Scientist: The target is a glycosyl transferase family 28 C-terminal domain-containing protein from Haloarculaceae.

Target sequence: MMFVTVGTRPDGFDRLIRQLDSIAVDFDEPIRAQIGAGEYVPENVEWFRFTSEEEIHELYRTATVVIAHAGAGTLLTALSYGKPIVILPRREQHGDHNDDHQTELANALSERAEVFVVHNASELQRAMQKARSITVKSGSEDNSLARFLNGYIEDIDA

Starting minibinder: SLIKYLRIPVEGLKAFKNLKTYKIILDNLIEELEDPIDEALEDPEVAKNYSFMQAGKETKEDVLEYKEIVREVKEAVIEWFKQQ

In silico complex, binder last:
């Protein structure tokens, strides 16, 4: 199953969902999409708007590929589950929200072999096909920022 | 506890080693944590669409507590970068 998420923003991401709906028939595995508050309701893609945090994590755990907007939380979550991810950044000119941070984020993350950035929705199908062929090795490297944040979060949660 | 909604996917950070990349990622993440707080404070019905409010029973006091937690994490991250 391929998992699509646009997050929980009120404006959705119809440009992404429309394209996925049009290409869904060309894939031999189901697509499940979190469409948020988007107005476009797909016909060829299983969809929901919002669900529990537990169910979201199960979708990441079972996904073969993640397709998403350029959200930092979404990208880091997919990488934490060892999932290849295809990113279509939001663009202001298309009624999406976009800023320099999202562009810089997409560029910084594209250095990873498991991260595929497309800037035009027409490129999604090819990027999804490439992402399905990638095997992501689970590798836990020591990271001082990760250790700091984990320790800090544990202290607050106590 | 609203701390459970502060889902920082820390394991994903292990994919990167560059401090400039860390700063870009964390600046975006902190903004994503902050953006829904003001909307939730102004209109709790709108806040239902955000994952930290999925129970639909969070009070204004709960949202203010979450805001303080996010502020503390933001300050901790800023201080960490100063020491690198």
């Amino acid at each position: 199953m391929m998992f699509v998420t646009v997050g929980t923003r009120p404006d959705g991401f119809d440009r992404l969902i429309r394209q996925l709906d049009s290409i869904a028939v060309d894939f031999d595995e189901p697509i499940r999409a979190q469409i948020g508050a988007g107005e476009y309701v797909p016909e060829n893609v299983e969809w929901f708007r919002f669900t529990s945090e537990e169910e979201i994590h199960e979708l990441y755990r079972t996904a073969t590929v993640v397709i998403a907007h350029a959200g930092a939380g979404t990208l880091l979550t997919a990488l934490s589950y060892g999932k290849p991810i295809v990113i279509l950044p939001r663009r202001e000119q298309h009624g999406d929200h976009n800023d320099d941070h999202q562009t810089e984020l997409a560029n910084a993350l594209s250095e990873r072999a498991e991260v595929f950035v497309v800037h035009n929705a027409s490129e999604l199908q090819r990027a999804m096909q490439k992402a399905r062929s990638i095997t992501v090795k689970s590798g836990s490297e020591d990271n001082s920022l990760a250790r700091f944040l984990n320790g800090y979060i544990e202290d607050i949660d106590a | 506890s609203l701390i459970k909604y502060l889902r920082i996917p820390v394991e994903g950070l292990k994919a990167f080693k560059n401090l400039k990349t860390y700063k870009i990622i964390l600046d975006n993440l902190i903004e994503e944590l902050e953006d829904p707080i003001d909307e939730a404070l102004e209109d709790p019905e709108v806040a239902k669409n955000y994952s930290f409010m999925q129970a639909g029973k969070e009070t204004k006091e709960d949202v203010l507590e979450y805001k303080e937690i996010v502020r503390e994490v933001k300050e901790a991250v800023i201080e960490w970068f100063k020491q690198q």

Colleague: All structures and binding outcomes here are computer predictions, not measurements.

Scientist: What happens with G to L at position 12 and I to V at position 25 of the binder?

Colleague: The design is predicted to bind much more weakly, so we keep the starting sequence. G12, in helix 1, lies close to target L76, L79 and S80, and leucine may crowd that spot. In helix 2, V25 keeps target L76 but trades L109 for L105. Either replacement could be responsible.

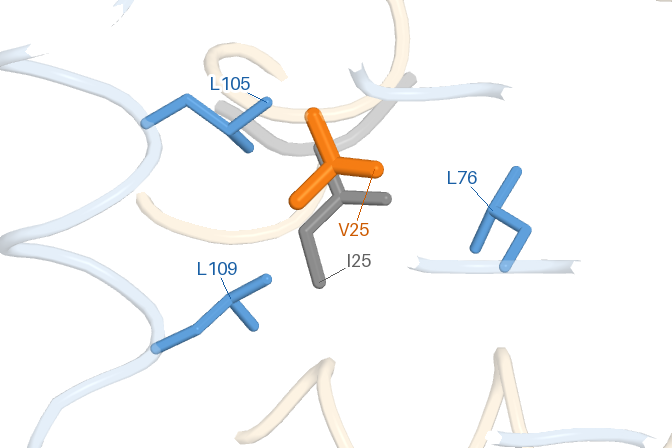
I to V at position 25 beside target L76, L105 and L109, with the old side chain gray, the new one orange and the target's residues blue. Here and below, any dashes link polar atoms that lie close in one sampled model; the text counts only contacts that most of the models share.

Scientist: And Y to Q at position 22, with I to L at position 37?

Colleague: Predicted binding is improved, and this becomes the working design. Both sit in helix 2. Q22 still rests on target L145, though without tyrosine's hydrogen bond to N143, and neither residue at 37 makes lasting contact. The contacts don't explain the gain.

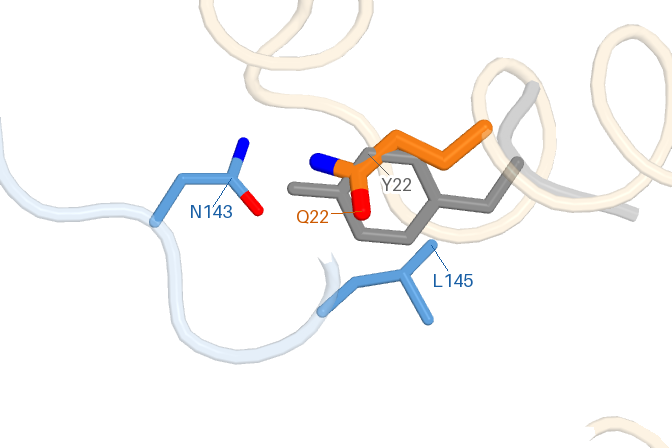
Y to Q at position 22, with target N143 and L145.

Scientist: Next, A to G at position 15 and E to K at position 72?

Colleague: This design is predicted to bind more tightly, so both carry forward. Glycine, ending helix 1, gives up alanine's packing against target L79 and R112. In helix 4, K72 makes a backbone hydrogen bond to target Y152, where glutamate packed. Lysine might better suit the acidic target helix there, but neither replacement is tested alone.

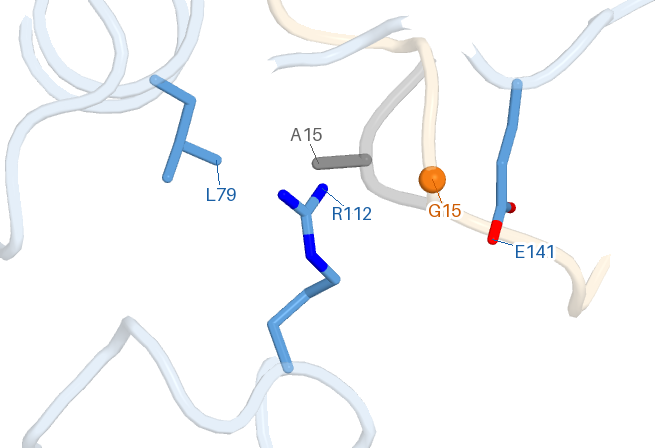
A to G at position 15, with target L79, R112 and E141.

Scientist: What about G to F at position 12 and I to A at position 24?

Colleague: Predicted binding is greatly reduced, and the complex cannot be modelled reliably. Alanine would shorten a side chain that covers target L105 and A108. Leucine and phenylalanine at 12 both accompany large losses, suggesting little room there, though each comes with another replacement.

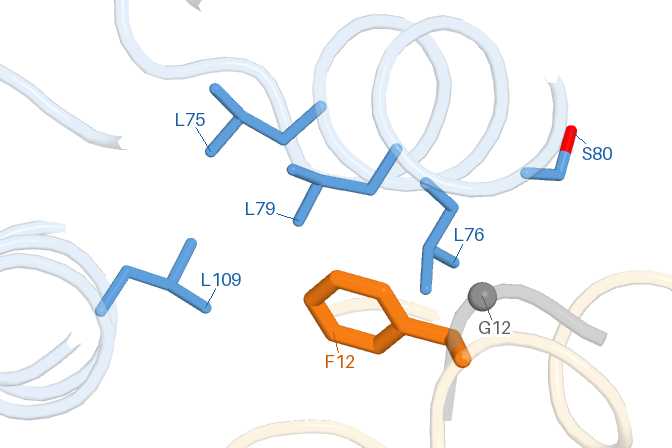
G to F at position 12, with target L75, L76, L79, S80 and L109.

Scientist: Suppose we take I to V at position 3 and L to M at position 29?

Colleague: That is predicted to bind more weakly than the working design. The shorter V3 keeps target I153 and D157 but loses I156. In helix 2, methionine only grazes target A72, which leucine packs against. Both may loosen the nonpolar fit.

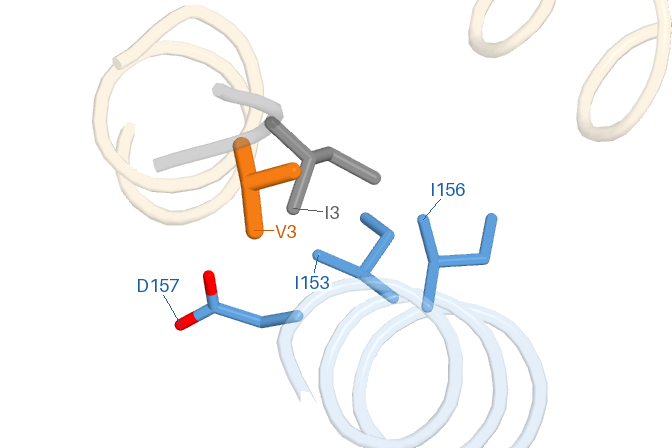
I to V at position 3, with target I153, I156 and D157.

Scientist: How about E to V at position 39 and S to L at position 51?

Colleague: Predicted binding is reduced. Valine removes a salt bridge from helix 2 to target R9. In a binder loop, leucine exchanges serine's hydrogen bond to target E53 for packing on T8 and I56. That packing apparently doesn't repay the lost polar interactions.

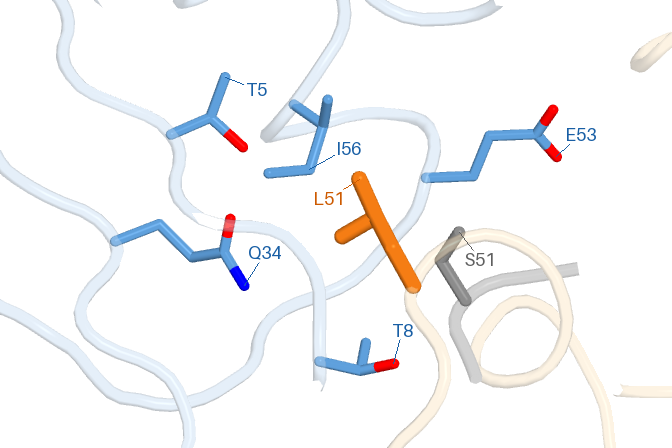
S to L at position 51, with target T5, T8, Q34, E53 and I56.

Scientist: Then S to H at position 1 and F to K at position 16?

Colleague: The design is predicted to bind far more weakly. F16, in the loop after helix 1, lies against target L79, L109, E111 and R112. Lysine keeps the backbone hydrogen bond to target N143 but leaves the leucines and puts a positive charge beside R112, probably a costly exchange. H1 also loosens the terminal contact with target D157.

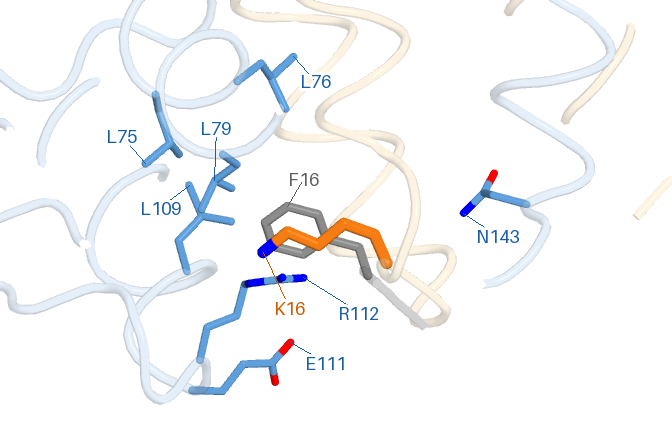
F to K at position 16, with target L75, L76, L79, L109, E111, R112 and N143.

Scientist: What of L to I at position 29 and F to R at position 52?

Colleague: Predicted binding is reduced, although I29 keeps target A72 and adds L76. Loop residue F52 only brushes target E53, and arginine finds no steady partner. The contacts give no clear reason, though both alternatives to L29 appear in designs that fare worse.

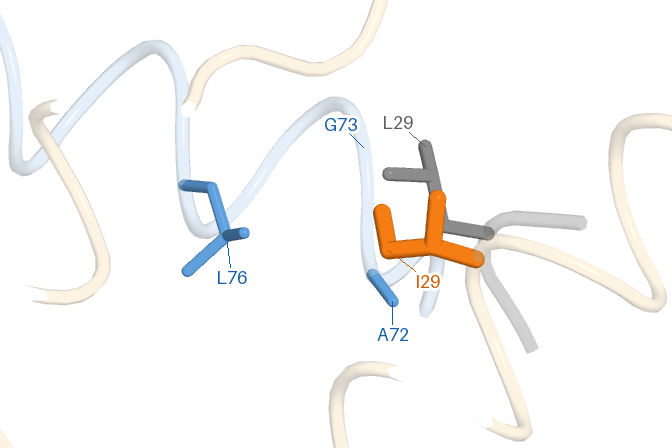
L to I at position 29, with target A72, G73 and L76.

Scientist: And P to A at position 9, with K to I at position 57?

Colleague: This one is predicted to bind more tightly and becomes the working design. A9 keeps target L76 while losing T77, and loop position 57 has no steady contact either way. Alanine suits a helix better than proline, so helix 1 may settle differently: binder K4 now meets target H57, and binder L6 meets target I153. The credit belongs to the pair.

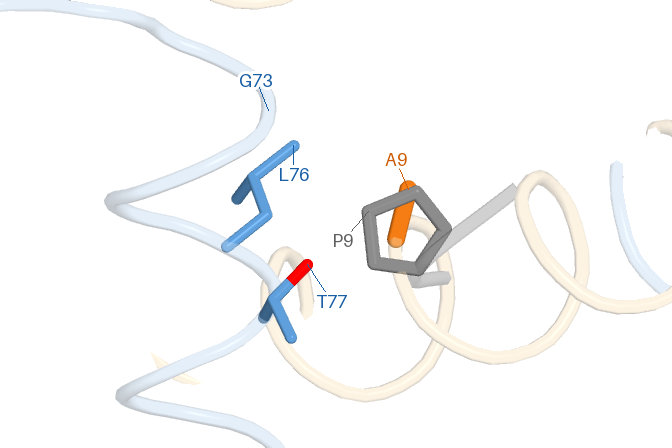
P to A at position 9, with target G73, L76 and T77.

Scientist: What follows from A to I at position 9 and K to M at position 72?

Colleague: Predicted binding is essentially unchanged, so the working design stays. I9 adds target G73, and M72 adds target I156 while keeping Y152. Binder L13 loses target L145, however, so gains and losses may cancel.

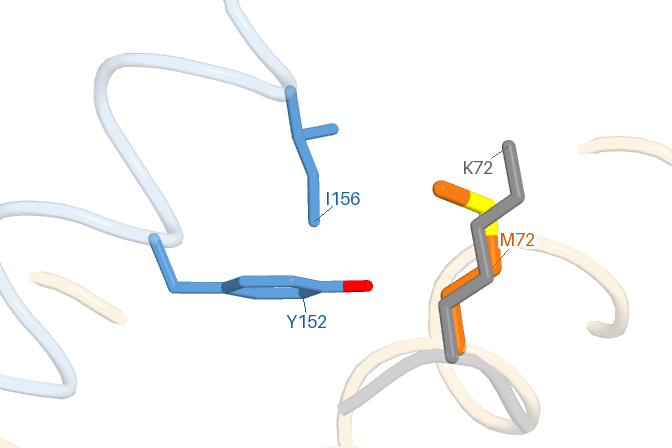
K to M at position 72, with target Y152 and I156.

Scientist: Now Y to F at position 5 and F to V at position 52?

Colleague: Predicted binding stays about level, and neither is kept. Without the hydroxyl, F5 rests on target G73, which tyrosine only skims. Position 52 has no steady contact before or after. Both seem peripheral.

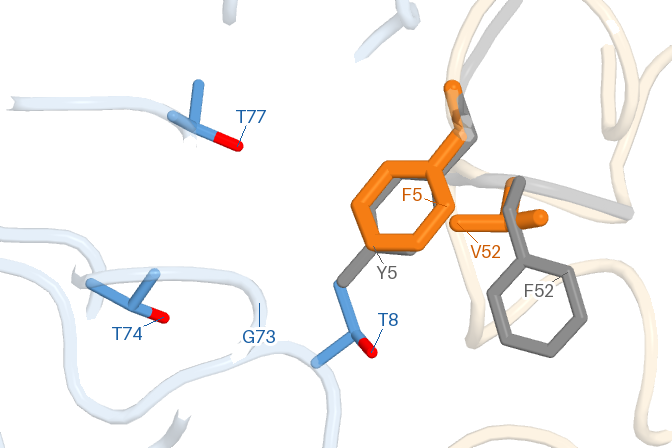
Y to F at position 5 and F to V at position 52, with target T8, G73, T74 and T77.

Scientist: How does S to Y at position 1 fare with Q to H at position 54?

Colleague: Predicted binding is sharply reduced. Loop residue Q54 hydrogen-bonds to the backbone of target T51 and E53 and packs on S52. Histidine loses all of this, perhaps lacking glutamine's reach and flexibility. Y1 also trades a backbone hydrogen bond to target E53 for packing.

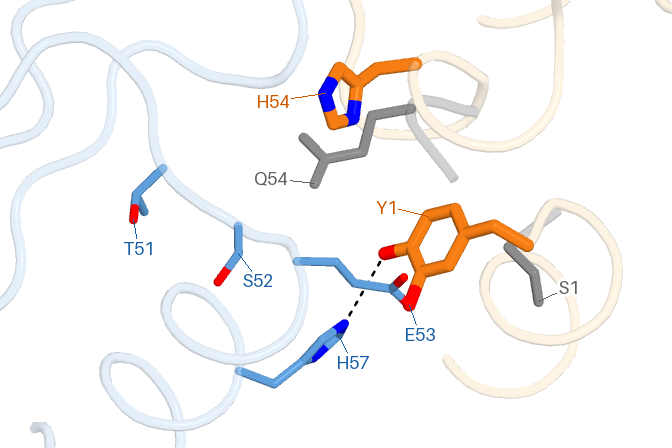
Q to H at position 54 and S to Y at position 1, with target T51, S52, E53 and H57.

Scientist: What about L to V at position 6 and R to P at position 7?

Colleague: It is predicted to bind much more weakly. V6 still touches target I153, but proline removes the salt bridge from binder R7 to target D157. Proline also lacks a backbone NH and valine is a poor helix former, so helix 1 may suffer.

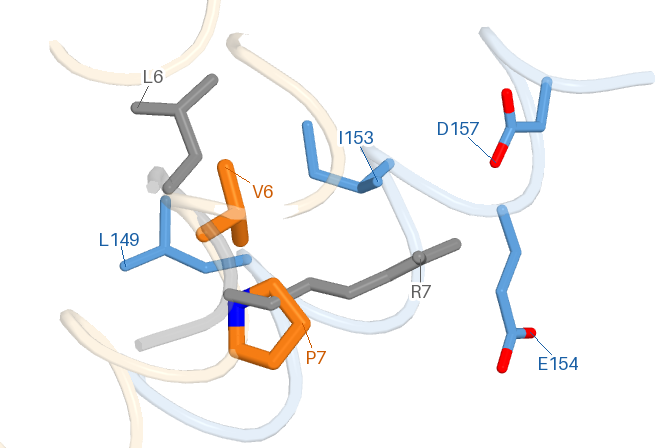
L to V at position 6 and R to P at position 7, with target L149, I153, E154 and D157.

Scientist: And R to P at position 7 with F to L at position 16?

Colleague: Predicted binding is reduced. P7 touches target I153, but the salt bridge is gone again. L16 keeps target L109 and the backbone bond to N143 while losing L79 and R112. Like lysine, it seems to cover less of this patch than an aromatic ring does.

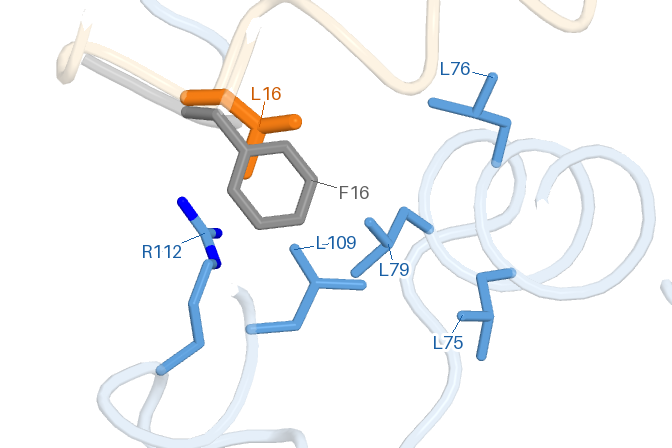
F to L at position 16, with target L75, L76, L79, L109 and R112.

Scientist: Next, I to M at position 24 and N to L at position 28?

Colleague: There is no real change in predicted binding, and the working design stands. M24 keeps target L105 and swaps A108 for E104, while L28 sits more loosely against target L105 than asparagine does. This side of helix 2 appears to tolerate some variation.

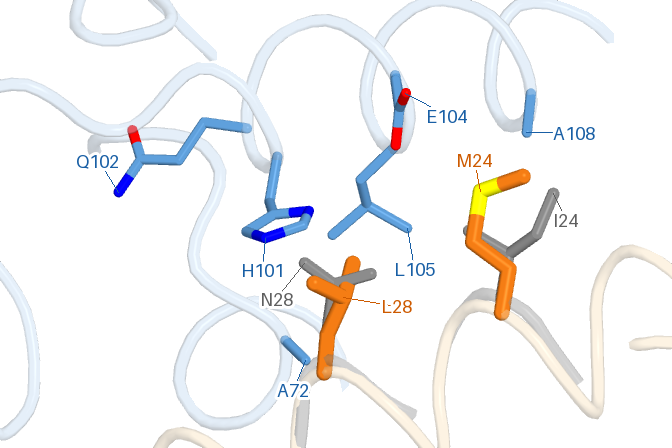
I to M at position 24 and N to L at position 28, with target A72, H101, Q102, E104, L105 and A108.

Scientist: What happens with Y to L at position 50 and V to A at position 77?

Colleague: The design is predicted to bind more weakly. The ring of binder Y50 lies along target T8, R9 and P10, and leucine loses that loop. Position 77 makes only faint contact either way, though alanine could disturb the binder's own packing.

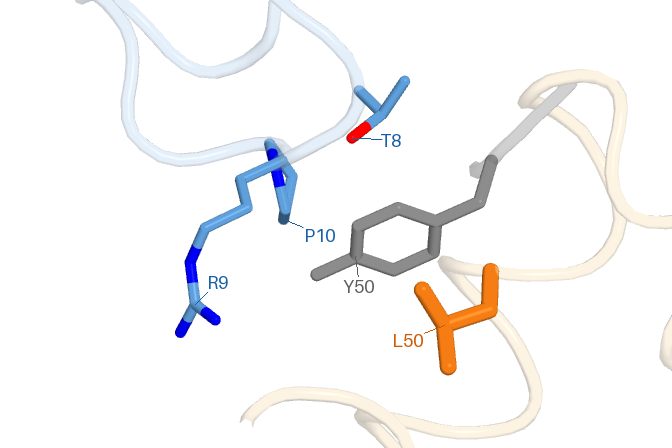
Y to L at position 50, with target T8, R9 and P10.

Scientist: How about A to G at position 76 and W to Y at position 80?

Colleague: Predicted binding is about unchanged, so neither carries forward. In helix 4, glycine loses most of alanine's contact with target F148 and Y152. Y80 preserves tryptophan's packing on target S144, L145 and F148 and adds hydrogen bonds to S144 and the L145 backbone, possibly compensating.

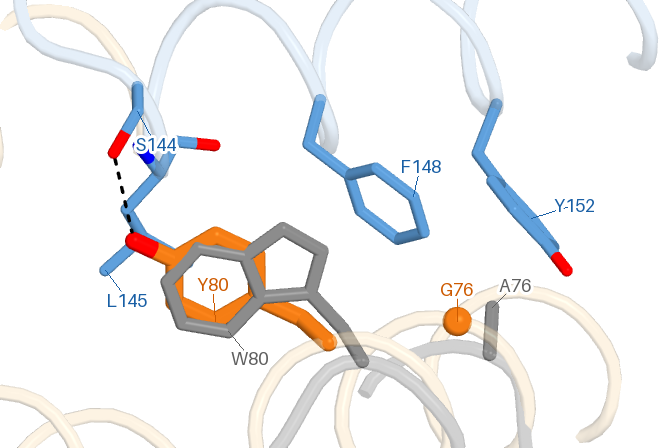
W to Y at position 80 and A to G at position 76, with target S144, L145, F148 and Y152.

Scientist: And E to Q at position 31 with A to S at position 76?

Colleague: Predicted binding holds roughly steady, leaving the working design in place. Q31 loses glutamate's contact with target H101, apparently at little cost. Serine, close to alanine in size, still fits against target F148 and Y152.

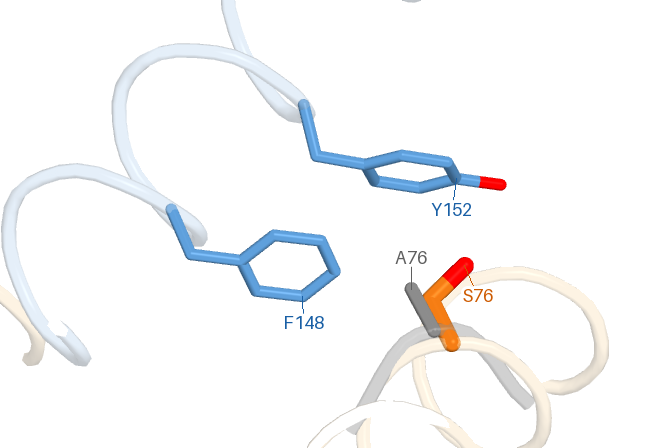
A to S at position 76, with target F148 and Y152.

Scientist: Which design is best overall?

Colleague: The working design, carrying A9, G15, Q22, L37, I57 and K72. It is predicted to bind much more tightly than the start, with a confidently modelled interface.

Final sequence: SLIKYLRIAVEGLKGFKNLKTQKIILDNLIEELEDPLDEALEDPEVAKNYSFMQAGIETKEDVLEYKEIVRKVKEAVIEWFKQQ

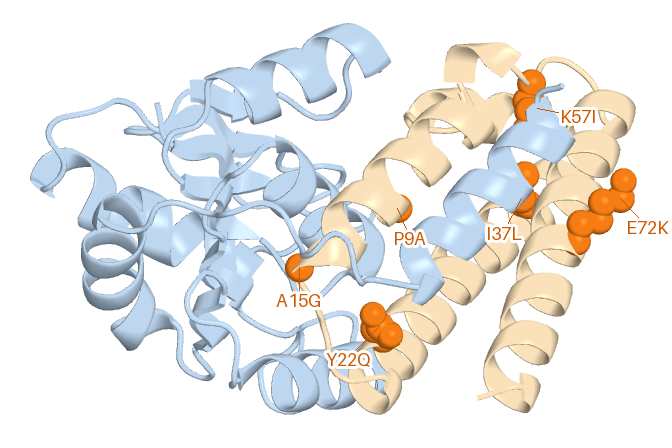
The whole final complex, target pale blue and binder pale orange, with side chains that differ from the start as orange spheres.

Scientist: So what does this target want from a binder?

Colleague: The predictions favor nonpolar cover over its helices, though paired replacements leave individual contributions uncertain. Binder L13, F16, I24, I25 and L29 cover target A72, L76, L79, L105, L109 and L145, with an aromatic ring preferred at 16. Binder I3 and L6 meet target I153, while a small residue at 76 and an aromatic at 80 fit against target F148.

Around these, the predictions favor binder R7 paired with target D157, E39 with target R9, Q54 with the target backbone at T51 and E53, and the Y50 ring along target T8 to P10. They disfavor bulk at binder position 12, positive charge at 16, proline at 7, and giving up those polar partners for extra nonpolar surface.